# Thioesterase family protein from Pseudomonas: a minibinder, substitution by substitution

Target, Thioesterase family protein: MSNDPALHDFAVRSSDKIRYADTDRQGHVNNAVFATFLETGRVEIIYDPHAPLAEPGSEFVIARLELDLRAELRWPGTVQIGTRVATLGKSSMTLEQALFQDGRCAALATTVIVQIDAQSRRSKPFGEEARRRLGALTTAADSFAVK
Binder, starting design: GKLKLSIRIRFRLDDDDDEDLFRFRFKFRIGVLIKRLRSLGFDPDDIVDVDVDFSGGFLTVTVRFSLDSDLHLSFPPVSDIVSVVADVVDEVRQ

A model of the two together, with the target as the first chain:
């Protein structure tokens, strides 16, 4: 009950429009589409073309995704997407995300992302500017992960 | 070194679903799941592992990949991997 996150617990807030084409015959959004909504939220942090986060010659790869599908999303309407930085390592970050519709949490996700050198494919430490920007998005509160 | 990816998805089973029947049907679909995951562009030598847990009205599917990072391989988009898993789950529900 009190352990569920709310949209306002997330530093980054995005939205996406639910498409009729994404629903099944019962009007529920296909589970596959949940990952696309989560991606929308992630790219707003890590792939902003006006303020790229990755070091030159680097890219981000996902090392781990944990996705908990909790409730249906329904057409018509929008989905609200919360994204925050839970932890920040030398070359990696852990993002926490949630999907909401009309205040109800439909999904929780935890994603571990690693910066790598595009050619050698080895992990590469974040630069100082990237660490500052990611640090500003890091939650001071405990993660929403269950004990 | 090796480049590893782990994806874990938890699905809630409907209250009306026969969990024993669903478990039985899904067990026979694991081979199909692995084949579809491999068709996303993995090499034959890449490791693709699927683990399934049924507990408390939930189905948890974990897929793990291990690639040789010296071969400069990239993983398929995570959304494609999630889509393959979700599609197989939905097909069992029918």
């Amino acid at each position: 009950m009190s352990n569920d996150p709310a949209l306002h617990d997330f530093a980054v807030r995005s939205s996406d429009k639910i498409r009729y084409a994404d629903t099944d015959r019962q009007g529920h959004v296909n589970n596959a589409v949940f990952a696309t909504f989560l991606e929308t939220g992630r790219v707003e942090i890590i792939y902003d073309p006006h303020a790229p986060l990755a070091e030159p010659g680097s890219e981000f790869v996902i090392a781990r995704l944990e996705l908990d599908l909790r409730a249906e999303l329904r057409w018509p309407g929008t989905v609200q997407i919360g994204t925050r930085v839970a932890t920040l390592g030398k070359s990696s970050m852990t993002l926490e995300q949630a999907l909401f519709q009309d205040g109800r949490c439909a999904a929780l996700a935890t994603t571990v992302i690693v910066q790598i050198d595009a050619q050698s494919r080895r992990s590469k430490p974040f630069g100082e500017e990237a660490r500052r920007r990611l640090g500003a998005l890091t939650t001071a509160a405990d993660s929403f992960a269950v004990k | 070194g090796k480049l590893k990816l782990s994806i874990r998805i938890r699905f809630r089973l409907d209250d009306d679903d026969d969990e024993d029947l669903f478990r039985f049907r899904f067990k026979f679909r694991i081979g199909v799941l692995i084949k579809r995951l491999r068709s996303l562009g993995f090499d034959p030598d890449d490791i693709v592992d699927v683990d399934v847990d049924f507990s408390g009205g939930f189905l948890t599917v974990t897929v793990r990949f291990s690639l040789d990072s010296d071969l400069h391989l990239s993983f398929p988009p995570v959304s494609d991997i999630v889509s393959v898993v979700a599609d197989v789950v939905d097909e069992v529900r029918q």

Every structure here, and the direction of every change in binding, is a computer prediction that no measurement has confirmed.

## Trial 1: Ile7 to Glu

Q: The starting design is the first current lead. Should I expect Ile7 to Glu, in the binder's first strand, to leave binding to the target intact, or change it?

A: Change it, much for the worse, by prediction; the starting design stays the lead. There, Ile7 rests against the target's Leu65. With Glu7, the model no longer settles on a dependable placement, so there are no new contacts to read. A likely reason is that a charged side chain is a poor partner for greasy Leu65.

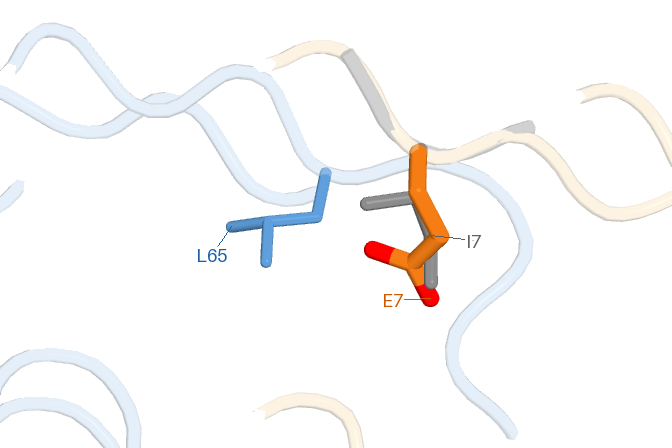
Close-up of Ile7 to Glu with the target's Leu65; the old side chain is gray, the new one orange and the target's residues blue. In every panel, a dashed line is a polar contact in that particular model; the description keeps to bonds found in a majority of the models.

## Trial 2: Leu5 to Val

Q: Near the start of the same binder strand, does Leu5 to Val reduce the binder's affinity for the target?

A: No, the predicted affinity stays about where it is, and the current lead is unchanged. Leu5 lies against the target's Ile62 and Ala63, while the shorter Val5 only grazes them. Elsewhere, the binder's Arg12 gains a salt bridge with the target's Asp68 and a hydrogen bond to the backbone of Leu69, though it also sits near the positive Arg70. Perhaps these gains offset the thinner contact at position 5.

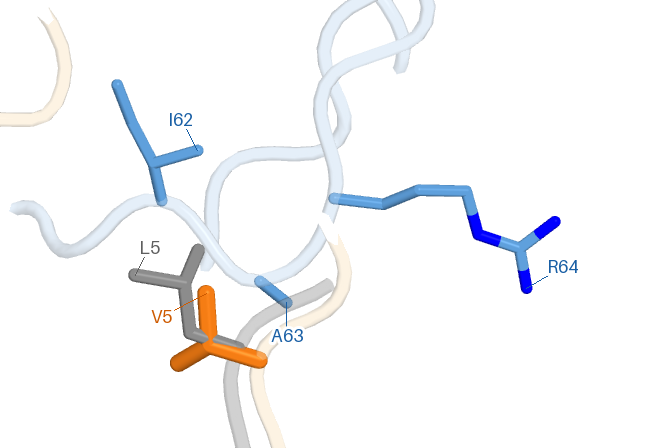
Close-up of Leu5 to Val with the target's Ile62, Ala63 and Arg64.

## Trial 3: Ile7 to Thr

Q: Position 7 again, now with a small polar residue. Does Ile7 to Thr bring about stronger binding than that of the current lead?

A: No, binding is predicted to weaken, and the lead stays as it is. Thr7 still touches the target's Leu65, but the binder's Leu5 loses its contact with Ile62, and Arg12 comes near the target's Arg70, positive beside positive. As with Glu7, the substitution takes greasy surface away from position 7, which may be part of the cost.

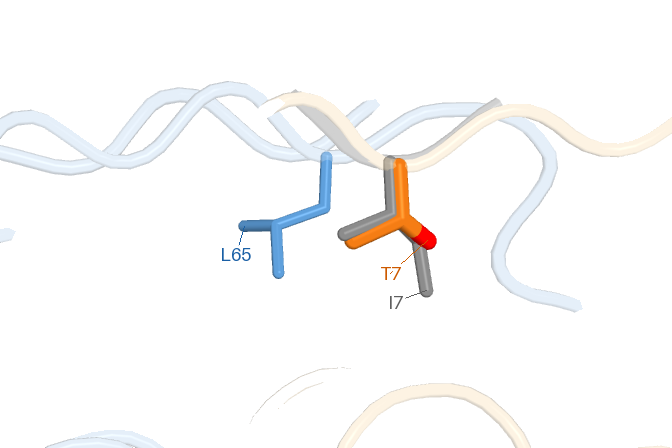
Close-up of Ile7 to Thr with the target's Leu65.

## Trial 4: Arg10 to Asp

Q: Further along the strand, Arg10 to Asp reverses a charge. Should it be avoided?

A: Yes, predicted binding drops, and the lead is kept. Arg10 pairs through its backbone with the target's Leu67 and Leu69, and its side chain forms a salt bridge with Asp68. Asp10 keeps the backbone pairing but sets a negative charge near Asp68, so repulsion is the probable trouble. The binder's Arg12 takes up a salt bridge with Asp68, yet this does not appear to make up for the change.

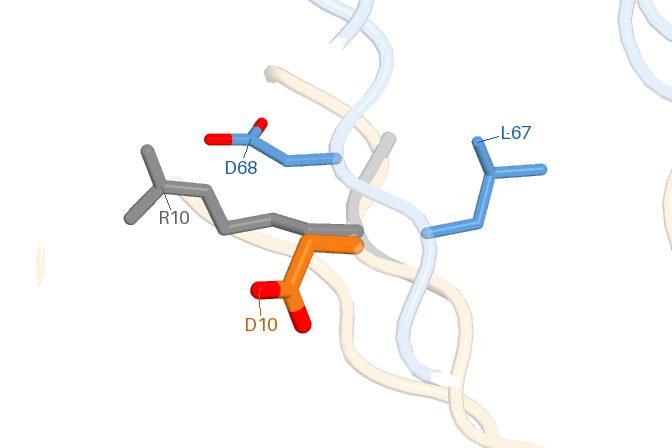
Close-up of Arg10 to Asp with the target's Leu67 and Asp68.

## Trial 5: Leu5 to Phe

Q: Position 5 returns, this time with a large aromatic ring. Would Leu5 to Phe be a step backward for this binder?

A: Yes, binding is predicted to worsen greatly, so Leu5 stays in the lead. Phe5 still touches the target's Ile62 and Ala63. Over on the binder's second helix, Val78 loses Ile62 while Val82 gains Leu67. The smaller Val5 costs almost nothing, so the bulk of Phe may be what this spot cannot absorb.

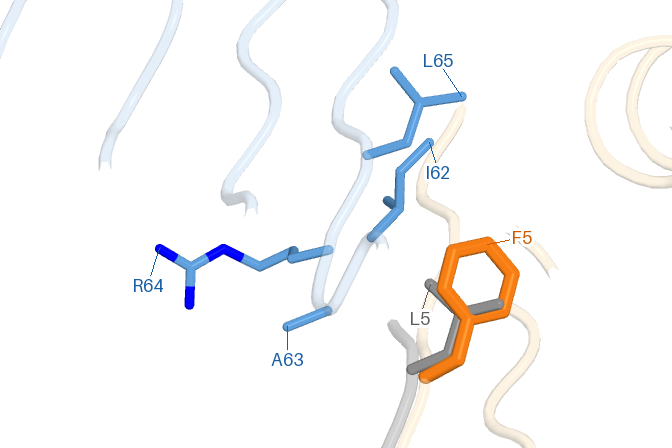
Close-up of Leu5 to Phe with the target's Ile62, Ala63, Arg64 and Leu65.

## Trial 6: Ile9 to Lys

Q: Should I expect Ile9 to Lys, mid-strand in the binder, to leave binding to the target intact, or change it?

A: Change it, for the worse, according to the prediction; the lead does not move. Ile9 nestles against the target's Leu67 and Leu69. Lys9 keeps Leu69, loses Leu67 and forms a hydrogen bond with Asn31. The whole binder is also placed differently, so the comparison is loose. Putting a charge where a greasy side chain met two leucines is a plausible cause.

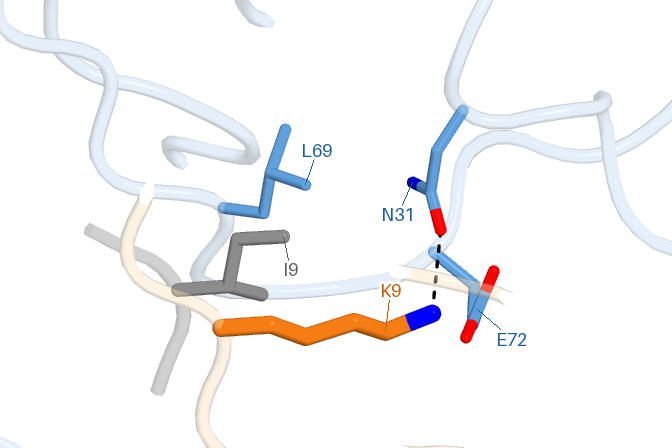
Close-up of Ile9 to Lys, the old binder laid onto the new pose, with the target's Asn31, Leu69 and Glu72.

## Trial 7: Ser79 to Thr

Q: On the binder's second helix, does Ser79 to Thr reduce the binder's affinity for the target?

A: No, it is predicted to raise it, and the design with Thr79 becomes the current lead. Ser79 touches the target's Ala35; Thr79 keeps that contact and adds a hydrogen bond to Glu39. Elsewhere, the binder's Leu73 reaches Val61 and Arg12 lies against Arg70 despite their matching charges, while Ile7 loses Leu65. The extra methyl group and the new hydrogen bond probably help.

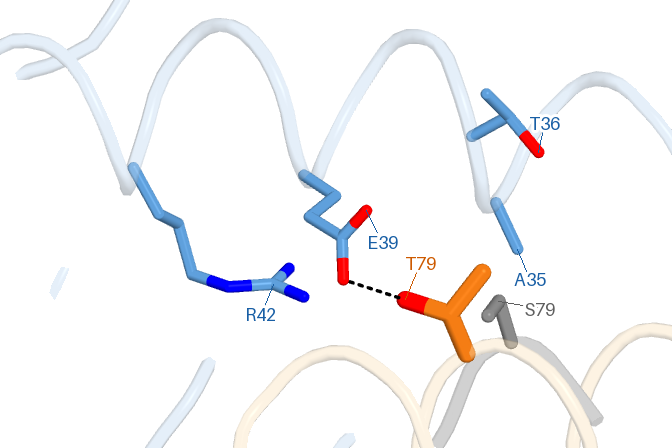
Close-up of Ser79 to Thr with the target's Ala35, Thr36, Glu39 and Arg42.

## Trial 8: Val82 to Thr

Q: One helical turn further on, does Val82 to Thr bring about stronger binding than that of the current lead, which carries Thr79?

A: Yes, stronger binding is predicted, and the lead now carries both Thr79 and Thr82. Val82 touches the target's Ala35 and Leu65; Thr82 keeps only Ala35, while the binder's Thr79 gains Thr36. The contacts do not clearly explain the gain, since position 82 itself loses one. Thr is close to Val in size but more polar, which may suit this spot.

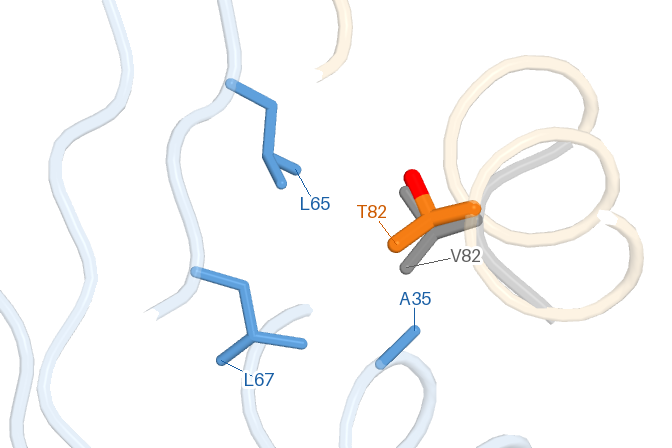
Close-up of Val82 to Thr with the target's Ala35, Leu65 and Leu67.

## Trial 9: Ser6 to Glu

Q: Back on the first strand, should Ser6 to Glu be avoided?

A: Not necessarily; it is predicted to be about neutral, and the lead keeps Ser6. The backbone pairing with the target's Ala63 and Leu65 survives. Glu6 reaches the target's Arg64, its opposite in charge, but also sits near the negative Glu66, and the binder's Arg8 loses its salt bridge with Glu66. Gains and losses in charge pairing may roughly cancel.

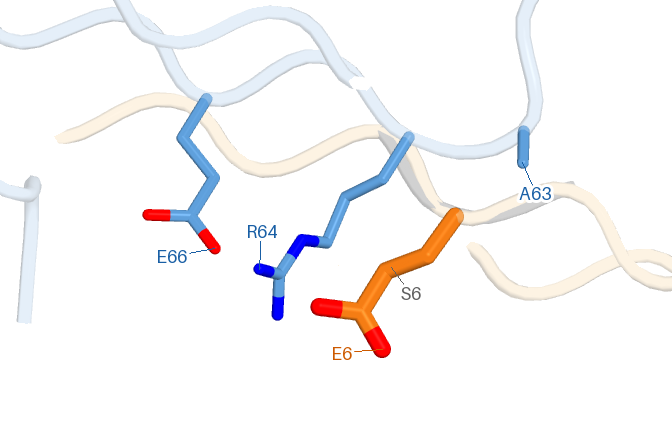
Close-up of Ser6 to Glu with the target's Ala63, Arg64 and Glu66.

## Trial 10: Asp70 to Asn

Q: In a binder loop, would Asp70 to Asn be a step backward for this binder?

A: No, more like standing still, by prediction, and Asp70 remains in the lead. Asp70 touches the target's Val61 and forms a salt bridge with Arg121. Uncharged Asn70 gives up both, but forms a hydrogen bond with Glu59 and rests against Ile116 and Arg121. The new contacts may compensate for the lost charge pair.

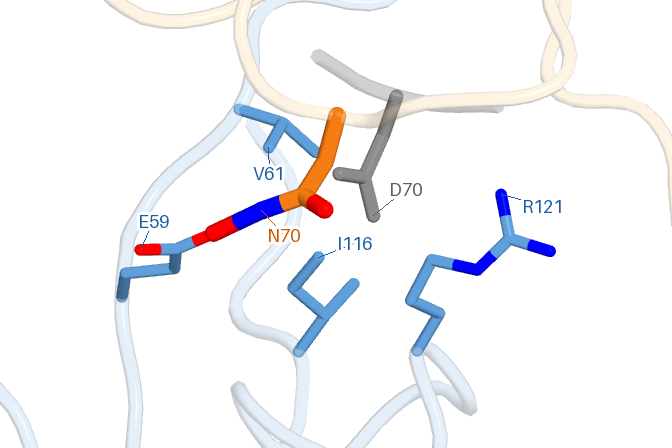
Close-up of Asp70 to Asn with the target's Glu59, Val61, Ile116 and Arg121.

## Trial 11: Pro76 to His

Q: Near the start of the second helix, should I expect Pro76 to His to leave binding to the target intact, or change it?

A: Leave it about intact, by prediction, with Pro76 kept in the lead. Pro76 has only a slight brush with the target's Glu39. His76 lies against Glu39 and hydrogen-bonds to it through both backbone and side chain, while the neighboring Phe75 loses its own contact with Glu39. That trade may be why the added bonds bring no clear gain.

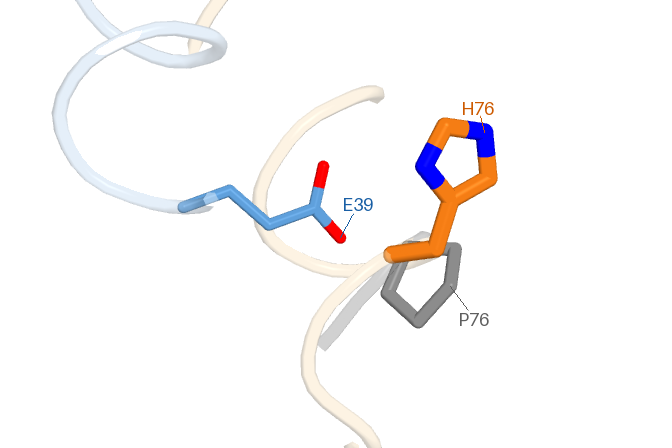
Close-up of Pro76 to His with the target's Glu39.

## Trial 12: Phe75 to Trp

Q: Next door, does Phe75 to Trp, one aromatic for a larger one, reduce the binder's affinity for the target?

A: Yes, it is predicted to reduce it, and the lead holds on to Phe75. Phe75 meets eight target residues: Glu39, Arg42, Val43, Ile46, Tyr47, Phe60, Ile62 and Ile113. Trp75 keeps just Arg42, Ile46, Ile62 and Ile113, and the binder's Asp70 loses both Val61 and its salt bridge with Arg121. The larger ring probably fits this crowded site less well.

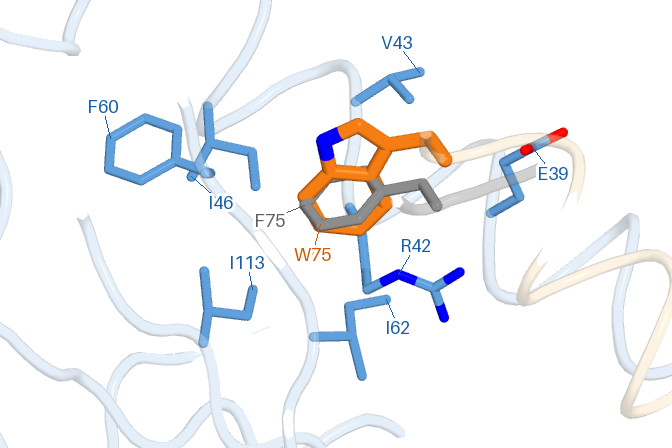
Close-up of Phe75 to Trp with the target's Glu39, Arg42, Val43, Ile46, Phe60, Ile62 and Ile113.

## Trial 13: Asp87 to Ala

Q: Late in the second helix, does Asp87 to Ala bring about stronger binding than that of the current lead?

A: No, binding is predicted to weaken greatly, and the lead keeps Asp87. Asp87 makes only marginal contact with the target's Ala32, and Ala87 has no lasting contact at all, so the position itself explains little. The binder as a whole moves, however: Asp70 loses Val61 and Arg121, and Leu73 loses its backbone pairing with Ile62. Why removing this charge should do so is unclear from the contacts.

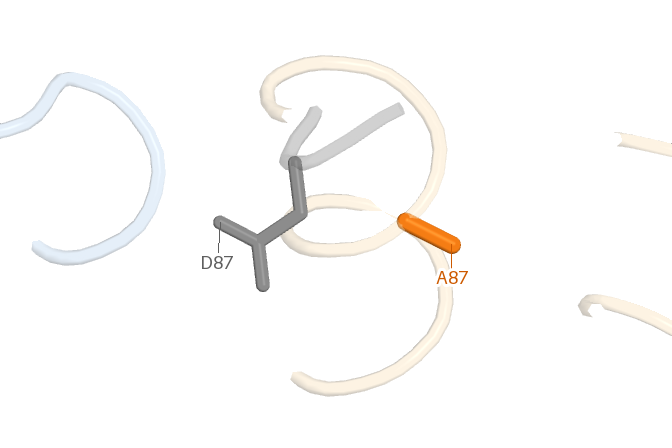
Close-up of Asp87 to Ala, the old binder laid onto the new pose, with no target residue near enough to be drawn.

## Trial 14: Thr82 to Leu

Q: Position 82 comes up again, starting from the lead's Thr. Should Thr82 to Leu be avoided?

A: Yes, predicted binding drops sharply, and Thr82 stays. Thr82 touches the target's Ala35, whereas Leu82 touches Ala35, Leu65 and Leu67. More greasy contact does not help here, and the binder's Thr79 loses Thr36. Leu is larger and less polar than Thr, and either difference could be to blame.

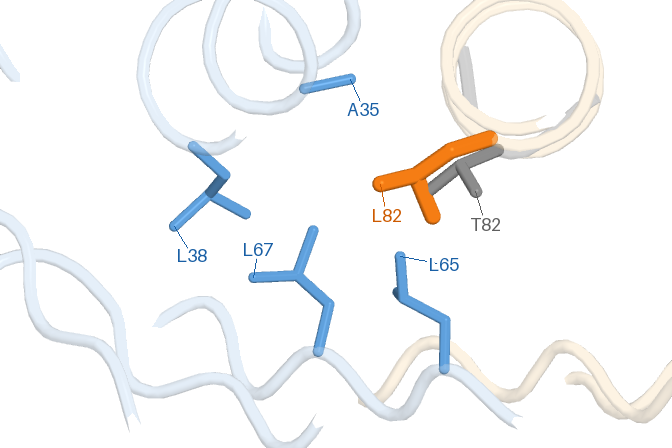
Close-up of Thr82 to Leu with the target's Ala35, Leu38, Leu65 and Leu67.

## Trial 15: Ile9 to Val

Q: Position 9 again, with a gentler change. Would Ile9 to Val be a step backward for this binder?

A: Yes, binding is predicted to worsen, so Ile9 stays in the lead. Val9 still meets the target's Leu67 and Leu69, and the binder's Thr82 gains Leu65, but the neighboring Arg10 loses its salt bridge with Asp68. Val is one carbon shorter than Ile, so it probably fills the space less fully.

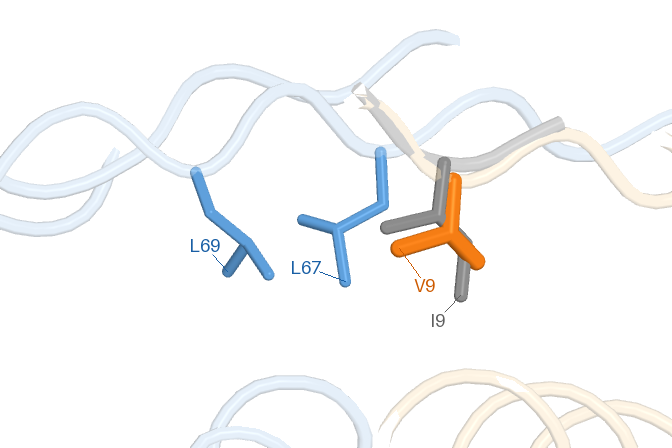
Close-up of Ile9 to Val with the target's Leu67 and Leu69.

## Trial 16: Val78 to Tyr

Q: On the second helix, should I expect Val78 to Tyr to leave binding to the target intact, or change it?

A: Change it, much for the worse, by prediction; Val78 is kept. Val78 touches the target's Ile62. Tyr78 touches Ile62, Leu65 and Arg42, with a hydrogen bond to Arg42 as well. Yet the binder's Arg10 loses its contact and salt bridge with Asp68, and Arg12 no longer lies against Arg70. The ring's bulk may disturb the strand's grip.

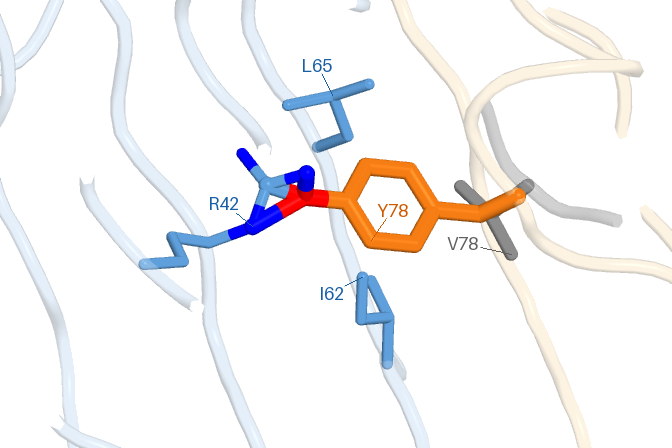
Close-up of Val78 to Tyr with the target's Arg42, Ile62 and Leu65.

## The final design

The overall best is the lead from trial 8, the starting design with Ser79 to Thr and Val82 to Thr. It is predicted to bind better than the start.

Final design: GKLKLSIRIRFRLDDDDDEDLFRFRFKFRIGVLIKRLRSLGFDPDDIVDVDVDFSGGFLTVTVRFSLDSDLHLSFPPVTDITSVVADVVDEVRQ

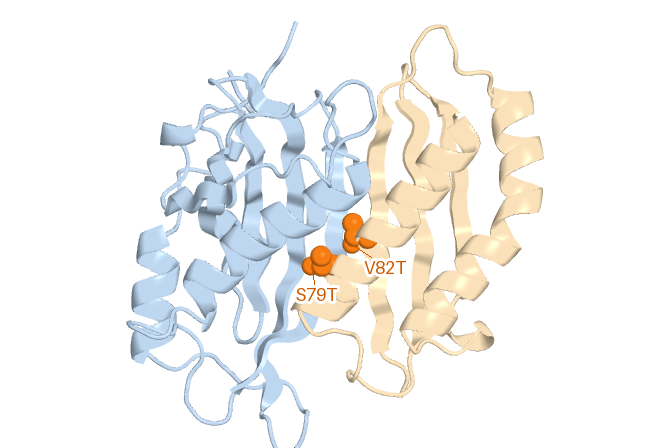
The whole final complex, target pale blue and binder pale orange, with the side chains that differ from the start as orange spheres.

## What this target wants from a binder

The predictions favor a binder strand that pairs with the target's backbone from Ala63 to Leu69, beside a helix that covers Ala35, Glu39 and Ile62.

On the strand, positions 7 and 9 favor Ile: polar or charged replacements are predicted to cost binding at both, and even Val does at 9. Position 5 accepts Leu or Val but not bulky Phe. Position 10 favors a positive charge facing Asp68, and a negative one is best avoided. Position 6 tolerates Ser or Glu.

On the helix, Phe suits position 75 better than Trp, and Val suits 78 better than Tyr. Thr is favored at 79, where it can reach Glu39, and at 82, where Val and especially Leu look worse. Asp87 is worth keeping, though the contacts do not say why. Positions 70 and 76 appear forgiving of the one substitution tried at each.

The broader caution is that added contacts do not guarantee a gain: Leu82 and Tyr78 both touch more of the target, and both are predicted to bind far worse.